The target was a putative neck protein, type 1.

Target sequence: MVEDNNNLPEAKEALETGLTDGIEKLHRLCLRRLVRNMSDGKDALGNPWEPLKASTIRAKGSDTPLIDDSRLITNINVASEMNRKTKTSVIGTNLDYAKHHEYGAPEAGIPRRPIFGPVARLADKKASEVLGEEIALKLDEAEV

Starting minibinder sequence: MKYSYWIFAKDEDGKVKLVGSRTIELDPDDEESAEKEVEEAVEEAKKKHPNSTFEVVINKIHDN

Folding the sequences together gives this model.
């Protein structure tokens, strides 16, 4: 009934561990790209945003959120989670005003500045490469 | 929110394949339906690859 456990448990663990490390690497890659590009006034794919209109800046009492809005960036870093147990990456924000940038608010003079759509596309583009590399690494280690 | 998942299968020979993946745009209230879709996709993959083991990874993107 009990079989040779050296191969079966290690091989199953290597797939699970490889995917866990892989999704975490994907999470960190996407989060870093998102946050860095926001600081440069760009979406996660590198496309530049349009500037806020002057009337919108005046109505808000500041030129934030603009390229340098550190509150949104800080919240993204805090609200995003990587759960290794469920192999689940969450990238997002708790701030309600982020929706105004994702979809735009023309009546308020807020141009569309997509944040989360582009990072979802980045994740989809990179997933096979990042996940596949980590799986291969862990399977190679398990051969021993 | 955008809900992405990837289903990987490892066969008896140790080969690993991506056997399913999808990105779904959904209302946060509908997240349970995405979870059910993942379960159904895994069951479909099990029918096609009966001697494989399966693992799922998930990425969620939300703007609140």
């Amino acid at each position: 009934m009990v079989e040779d456990n050296n191969n079966l448990p290690e091989a199953k663990e290597a797939l699970e561990t490889g995917l866990t490390d892989g999704i975490e690497k994907l999470h960190r890659l996407c989060l870093r790209r998102l946050v860095r590009n926001m600081s440069d006034g760009k979406d996660a794919l590198g496309n530049p945003w349009e500037p806020l209109k002057a009337s919108t800046i005046r109505a808000k009492g500041s030129d934030t959120p603009l390229i340098d809005d550190s509150r949104l960036i800080t919240n993204i870093n805090v609200a995003s989670e990587m759960n290794r147990k469920t192999k689940t990456s969450v990238i997002g924000t708790n701030l309600d005003y982020a929706k105004h940038h994702e979809y735009g608010a023309p009546e308020a003079g807020i141009p569309r500045r997509p944040i989360f759509g582009p990072v979802a596309r980045l994740a989809d583009k990179k997933a096979s490469e990042v996940l596949g590399e980590e799986i291969a690494l862990k399977l190679d280690e398990a051969e021993v | 929110m955008k809900y992405s998942y990837w289903i990987f299968a490892k066969d008896e020979d140790g080969k690993v394949k991506l056997v399913g993946s999808r990105t779904i745009e959904l209302d946060p209230d509908d997240e349970e339906s995405a979870e059910k879709e993942v379960e159904e996709a895994v069951e479909e993959a099990k029918k096609k690859h009966p001697n494989s083991t399966f693992e799922v990874v998930i990425n969620k993107i939300h703007d609140n």

Every structure and every effect on binding described here was computed by a predictive model, and none was measured.

The first mutant carried D63F, in the loop near the binder's C-terminus, where D63 hydrogen-bonded to target Y103 and rested against F116. The calculation rated it about level with the starting design, which was retained. F63 lay against target K99, E102, Y103 and F116, so the wider packing may have just offset the lost hydrogen bond.

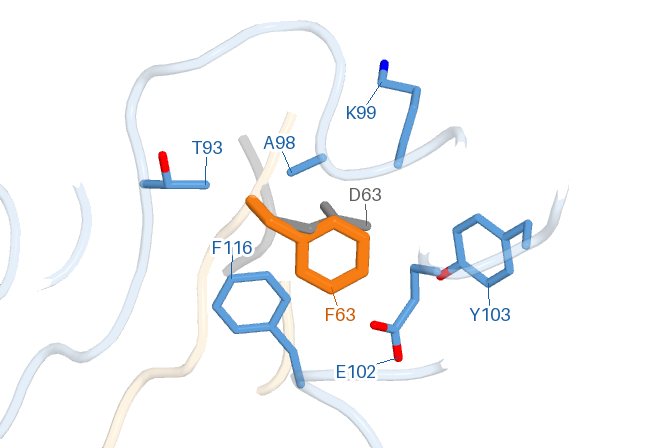
D63F beside target K99, E102, Y103 and F116, with the old side chain in gray, the new one in orange and target residues in blue. Here and below, any dashes link polar atoms that lie close in one sampled model; some don't hold up in repeat predictions, and the text doesn't count them.

K60R changed a residue of strand 3 that touched target T88 and V90 and made backbone hydrogen bonds with S89 and I91. It was predicted to destabilize the complex severely. The model could not place this binder reliably, leaving no contacts to explain the result. Since the charge was unchanged, the bulkier guanidinium group may have fitted poorly beside the paired strands.

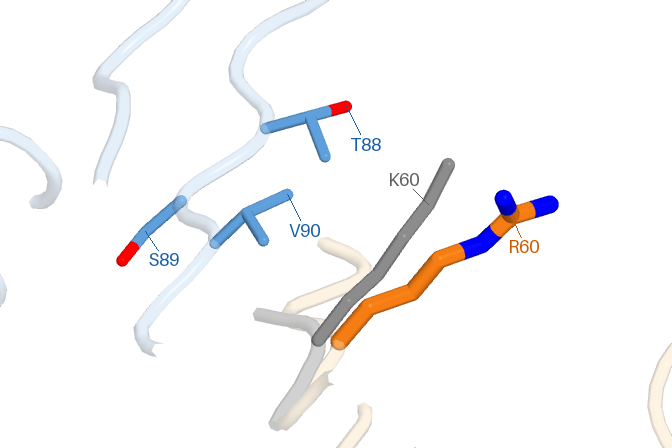
K60R next to target T88, S89 and V90.

In strand 1, F8V replaced a ring that sat against target L19, L131 and I135. The calculation strongly disfavored the mutant relative to the start and gave no dependable binding mode. Valine is hydrophobic and suits a strand, but it was probably too short to reach across this nonpolar patch on the target's helices.

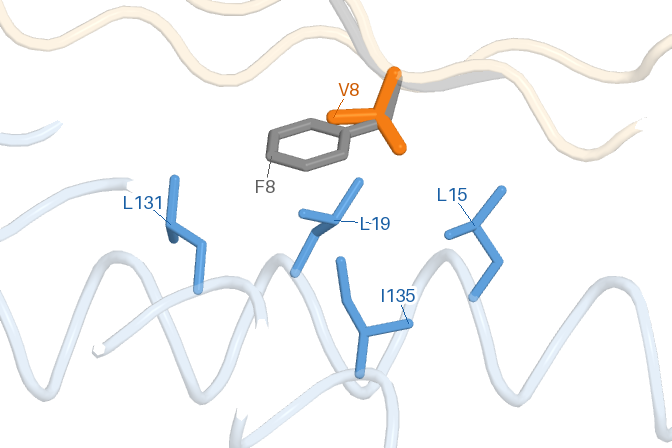
F8V overlaid on the earlier design's pose, with target L15, L19, L131 and I135.

N59Y altered strand 3 where the asparagine hydrogen-bonded to both the backbone and the side chain of target S89. This mutant was predicted to bind far worse than the start. Y59 contacted target L26, S89, I91 and A123 without those hydrogen bonds, and binder T23 lost its bond to target D124. A rigid ring with a polar tip may have fitted this mostly nonpolar pocket badly enough to shift the binder.

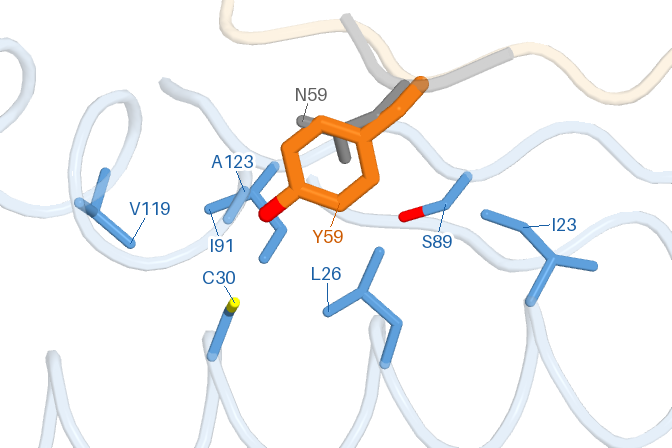
N59Y among target L26, C30, S89, I91 and A123.

E55L, also in strand 3, replaced a glutamate that formed a salt bridge with target K87 and lay against L15, L19 and the like-charged E16. The complex was predicted to be greatly destabilized, and the binder's position became uncertain. The salt bridge may have been worth more than any relief from repulsion by target E16.

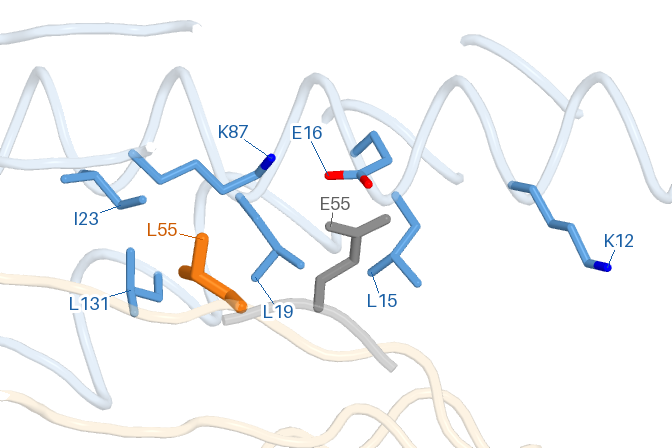
E55L with target L15, E16, L19 and K87.

N59M put methionine in place of the asparagine bonded to target S89. The calculation favored it over the start, making it the best design so far. M59 reached target L26, C30, S89, I91 and A123, while binder I61 lost contact with target I91. A flexible, nonpolar chain could presumably follow the shape of the pocket where tyrosine could not, and so more than repay the missing hydrogen bonds.

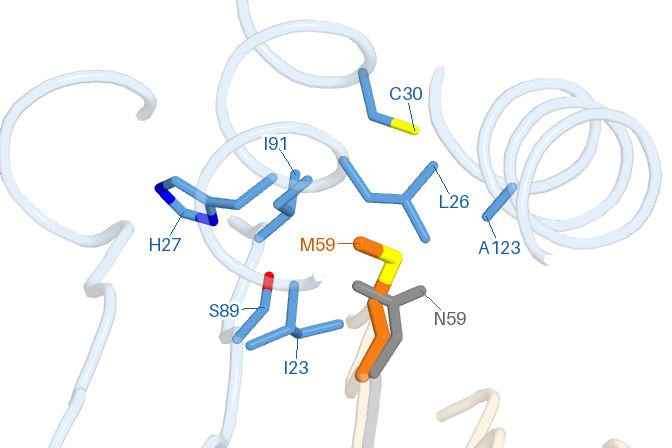
N59M among target L26, C30, S89, I91 and A123.

On the N59M background, S4Y enlarged a strand 1 residue that only grazed target D124. Predicted binding was worse, and serine stayed. Y4 touched target A120 and D124 and hydrogen-bonded to the A120 backbone, and binder N64 gained a backbone bond with target T93. However, binder T23 lost its bond to target D124, and binder V57 and M59 parted from target L131 and C30, respectively. Making room for the ring seemed to loosen the fit elsewhere.

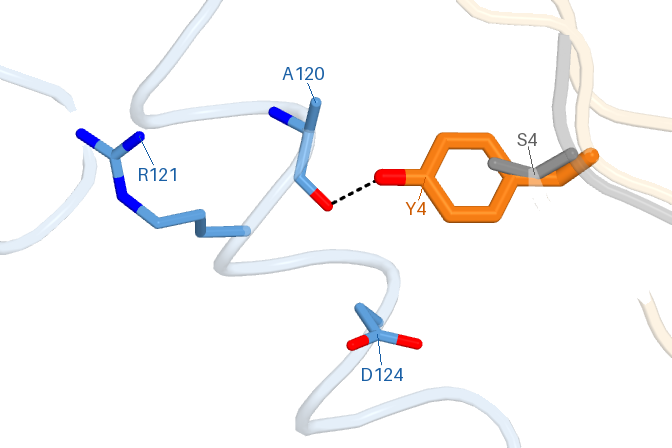
S4Y facing target A120, R121 and D124.

K10L+D63F paired a mutation in strand 1, where K10 touched target A11, with one in the loop, where D63 bonded to target Y103 and lay against F116 and the like-charged E102. Together they were predicted to stabilize the complex, and both were carried forward with N59M. L10 met target L8, A11 and K12, and F63 met K99, E102, Y103 and F116. Binder T53 picked up target K12, while binder H62 lost some contact with target T93 and binder N64 lost a hydrogen bond to target D96. Added nonpolar packing was a plausible cause. The earlier neutral result for D63F pointed toward K10L, but that test lacked N59M, so the credit remained uncertain.

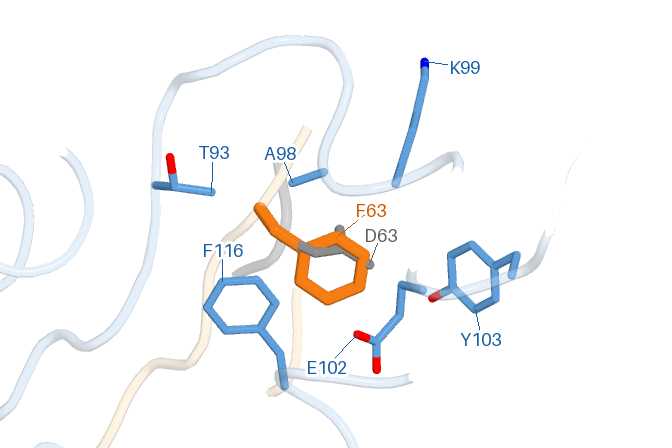
The D63F mutation of K10L+D63F, with target K99, E102, Y103 and F116.

V57M lengthened a strand 3 side chain nestled among target L19, I23, K87 and L131. It was disfavored by the calculation against the best design so far. M57 kept the same neighbors and binder E55 came against target E16, but binder W6 and M59 lost target L131 and C30, respectively, and binder N64 lost a hydrogen bond to the target N94 backbone. Valine probably filled the available space already.

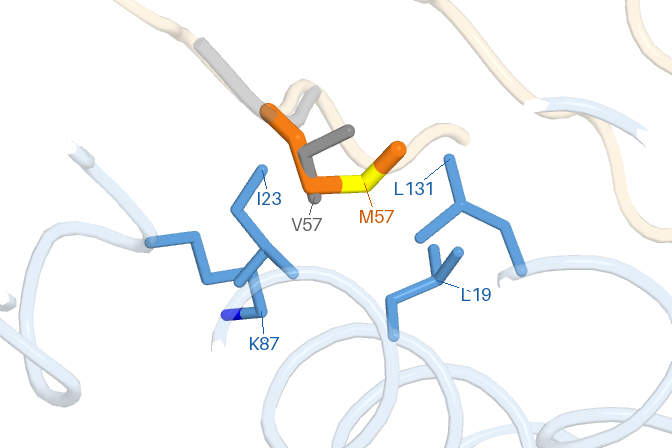
V57M surrounded by target L19, I23, K87 and L131.

K60L+H62R fell along the paired edge of strand 3. K60 touched target T88 and V90 and made backbone bonds to S89 and I91, while H62 made them to target I91 and T93. Predicted binding was essentially unchanged, and neither mutation was kept. The backbone bonds survived, and both new side chains leaned on target V90. Binder I61 regained target I91, whereas binder T53 and M59 lost target K12 and C30, respectively. This stretch appeared to rely mainly on its backbone, although K60R had shown that the side chain could matter.

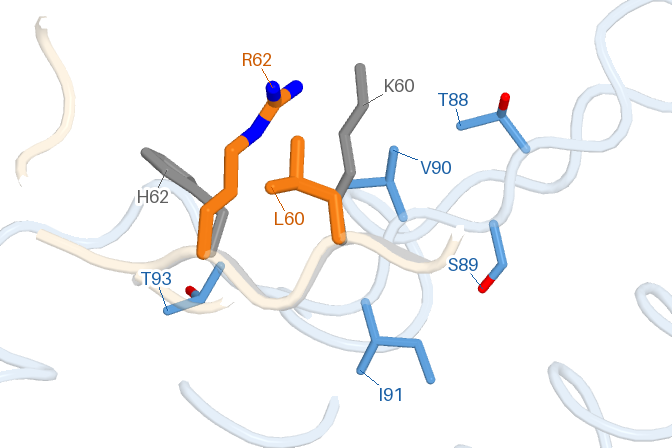
K60L+H62R along target T88, S89, V90, I91 and T93.

L10P replaced the strand 1 leucine lying against target L8, A11 and K12. The mutant was predicted to bind worse, so leucine remained. P10 merely brushed target L15, and binder K2 lost contact with target A120. Proline has little reach and no backbone NH, so it likely gave up the packing and may also have distorted the strand.

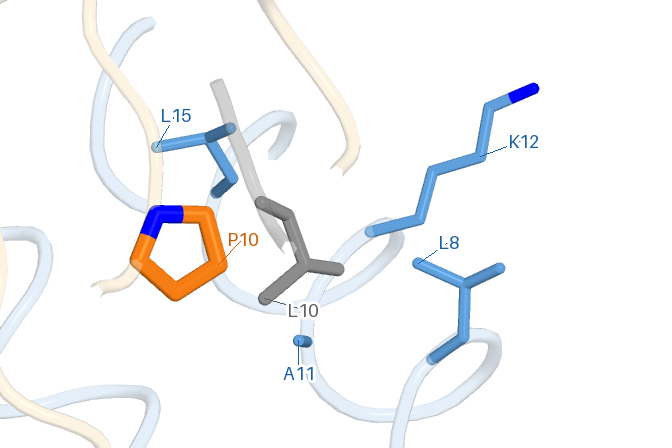
L10P near target L8, A11, K12 and L15.

Near the start of strand 1, K2F exchanged a lysine that rested on target A120. The mutation was predicted to stabilize the complex and joined K10L, N59M and D63F in the best design so far. F2 kept target A120 and added F116 and G117. Glycine and alanine leave a shallow, nonpolar spot on a helix, which probably suited a flat ring better than a charged chain.

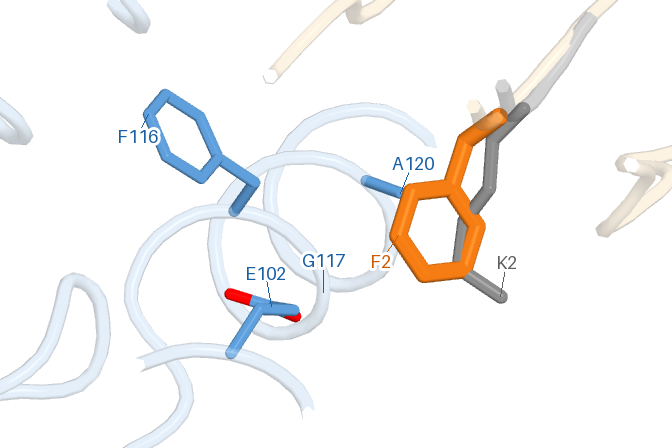
K2F beside target F116, G117 and A120.

In M1Y+G14L, the original M1 had no lasting contact with the target, and G14 in strand 2 only skimmed target L8. The pair was heavily disfavored by the calculation. Y1 likewise found no consistent partner, while L14 pressed against target N7, L8 and V144. These contacts did not explain the loss. Glycine may have allowed a backbone shape that leucine strained, but neither mutation was tested alone.

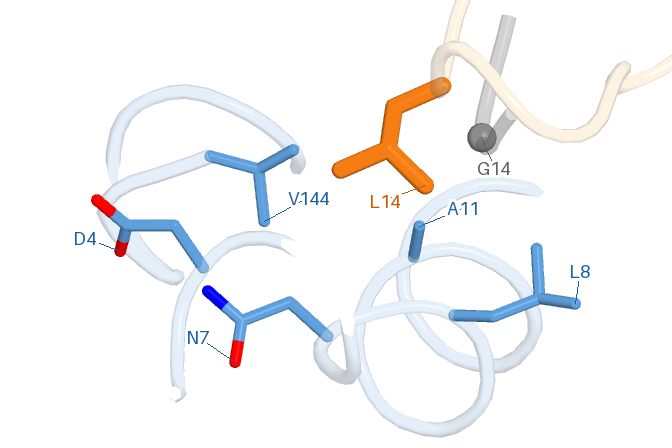
The G14L mutation of M1Y+G14L, with target N7, L8 and V144.

E25M replaced a strand 2 glutamate that hydrogen-bonded to target Y103. The predicted stability of the complex hardly moved, and E25 was retained. M25 made no persistent contact with the target, suggesting that the hydrogen bond had contributed little, perhaps because water could satisfy both partners equally well.

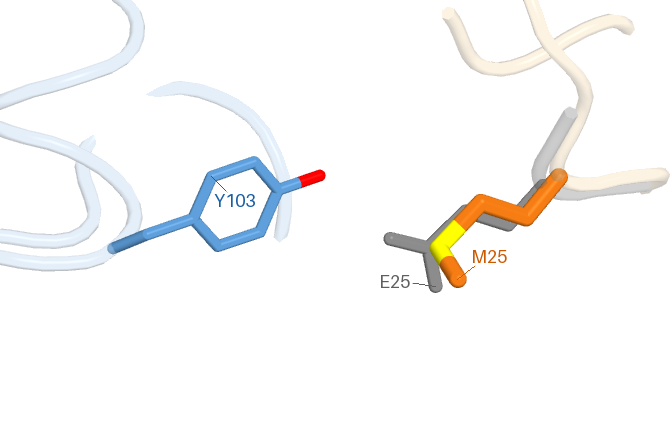
E25M and target Y103.

M1T+V57I changed the first residue, which had no regular target partner, and the valine touching target L19, I23 and K87. Compared with the best design so far, it was predicted to bind worse. T1 stayed unengaged, and I57 added target L131 to the valine's contacts. Crowding at position 57 would agree with V57M, though an effect of M1T could not be excluded.

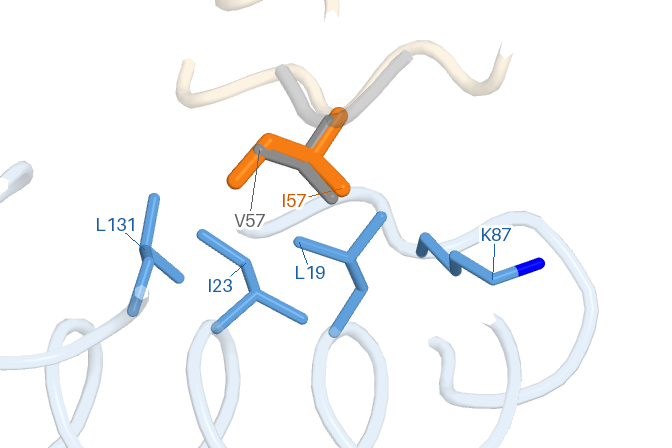
The V57I mutation of M1T+V57I, with target L19, I23, K87 and L131.

F2Y+F63Y added a hydroxyl to each ring. F2 lay on target F116, G117 and A120, while F63 lay on target K99, E102, Y103 and F116 and made a backbone bond with K99. The calculation showed no clear preference, and the phenylalanines stayed. Y2 lost target F116, and Y63 kept its packing but traded the bond with target K99 for one with Y103. Either both sites tolerated tyrosine, or opposing effects canceled.

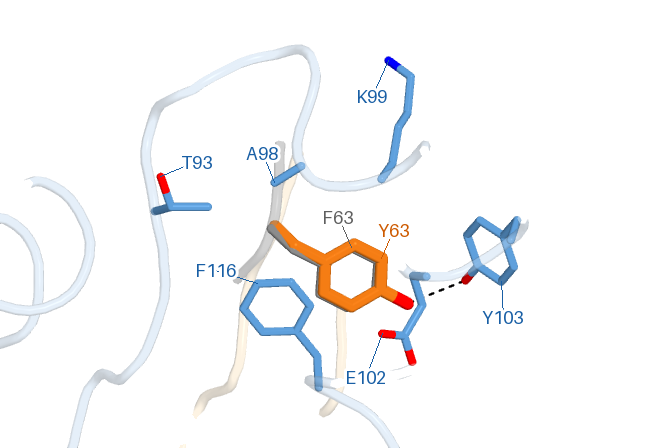
The F63Y mutation of F2Y+F63Y, with target K99, E102, Y103 and F116.

The best design overall was K2F+K10L+N59M+D63F. It was predicted to bind far better than the start, with a confidently modelled interface.

Final sequence: MFYSYWIFALDEDGKVKLVGSRTIELDPDDEESAEKEVEEAVEEAKKKHPNSTFEVVIMKIHFN

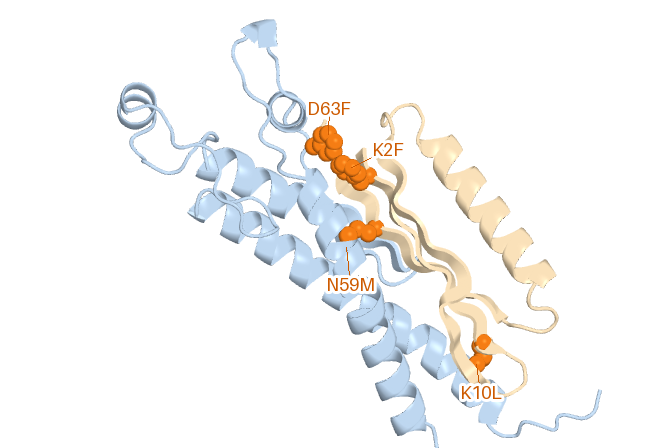
The whole final complex, with the target in pale blue, the binder in pale orange and the K2F, K10L, N59M and D63F side chains as orange spheres.

The predictions favored a binder whose strand 3 paired with the target backbone from K87 to T93 through positions 58, 60 and 62, while nonpolar side chains covered the neighboring helices. Binder W6 and F8 supplied aromatic rings around target L131, and binder I61 covered target F116, V119 and A120. The preferred residues were a compact valine at 57, a flexible methionine at 59 for the pocket at target L26, C30 and I91, and a glutamate at 55 opposite target K87. Toward the ends of the interface, the calculation favored an aromatic ring at 2 over target G117 and A120, and leucine at 10 combined with an aromatic ring at 63.

The predictions argued against shrinking F8 to valine, replacing E55 with leucine, and placing tyrosine at 4 or 59, methionine at 57, proline at 10 or arginine at 60. M1Y+G14L and M1T+V57I were disfavored as pairs. Extra contacts alone did not ensure better predicted binding, and added bulk seemed to help only where the target had room for it.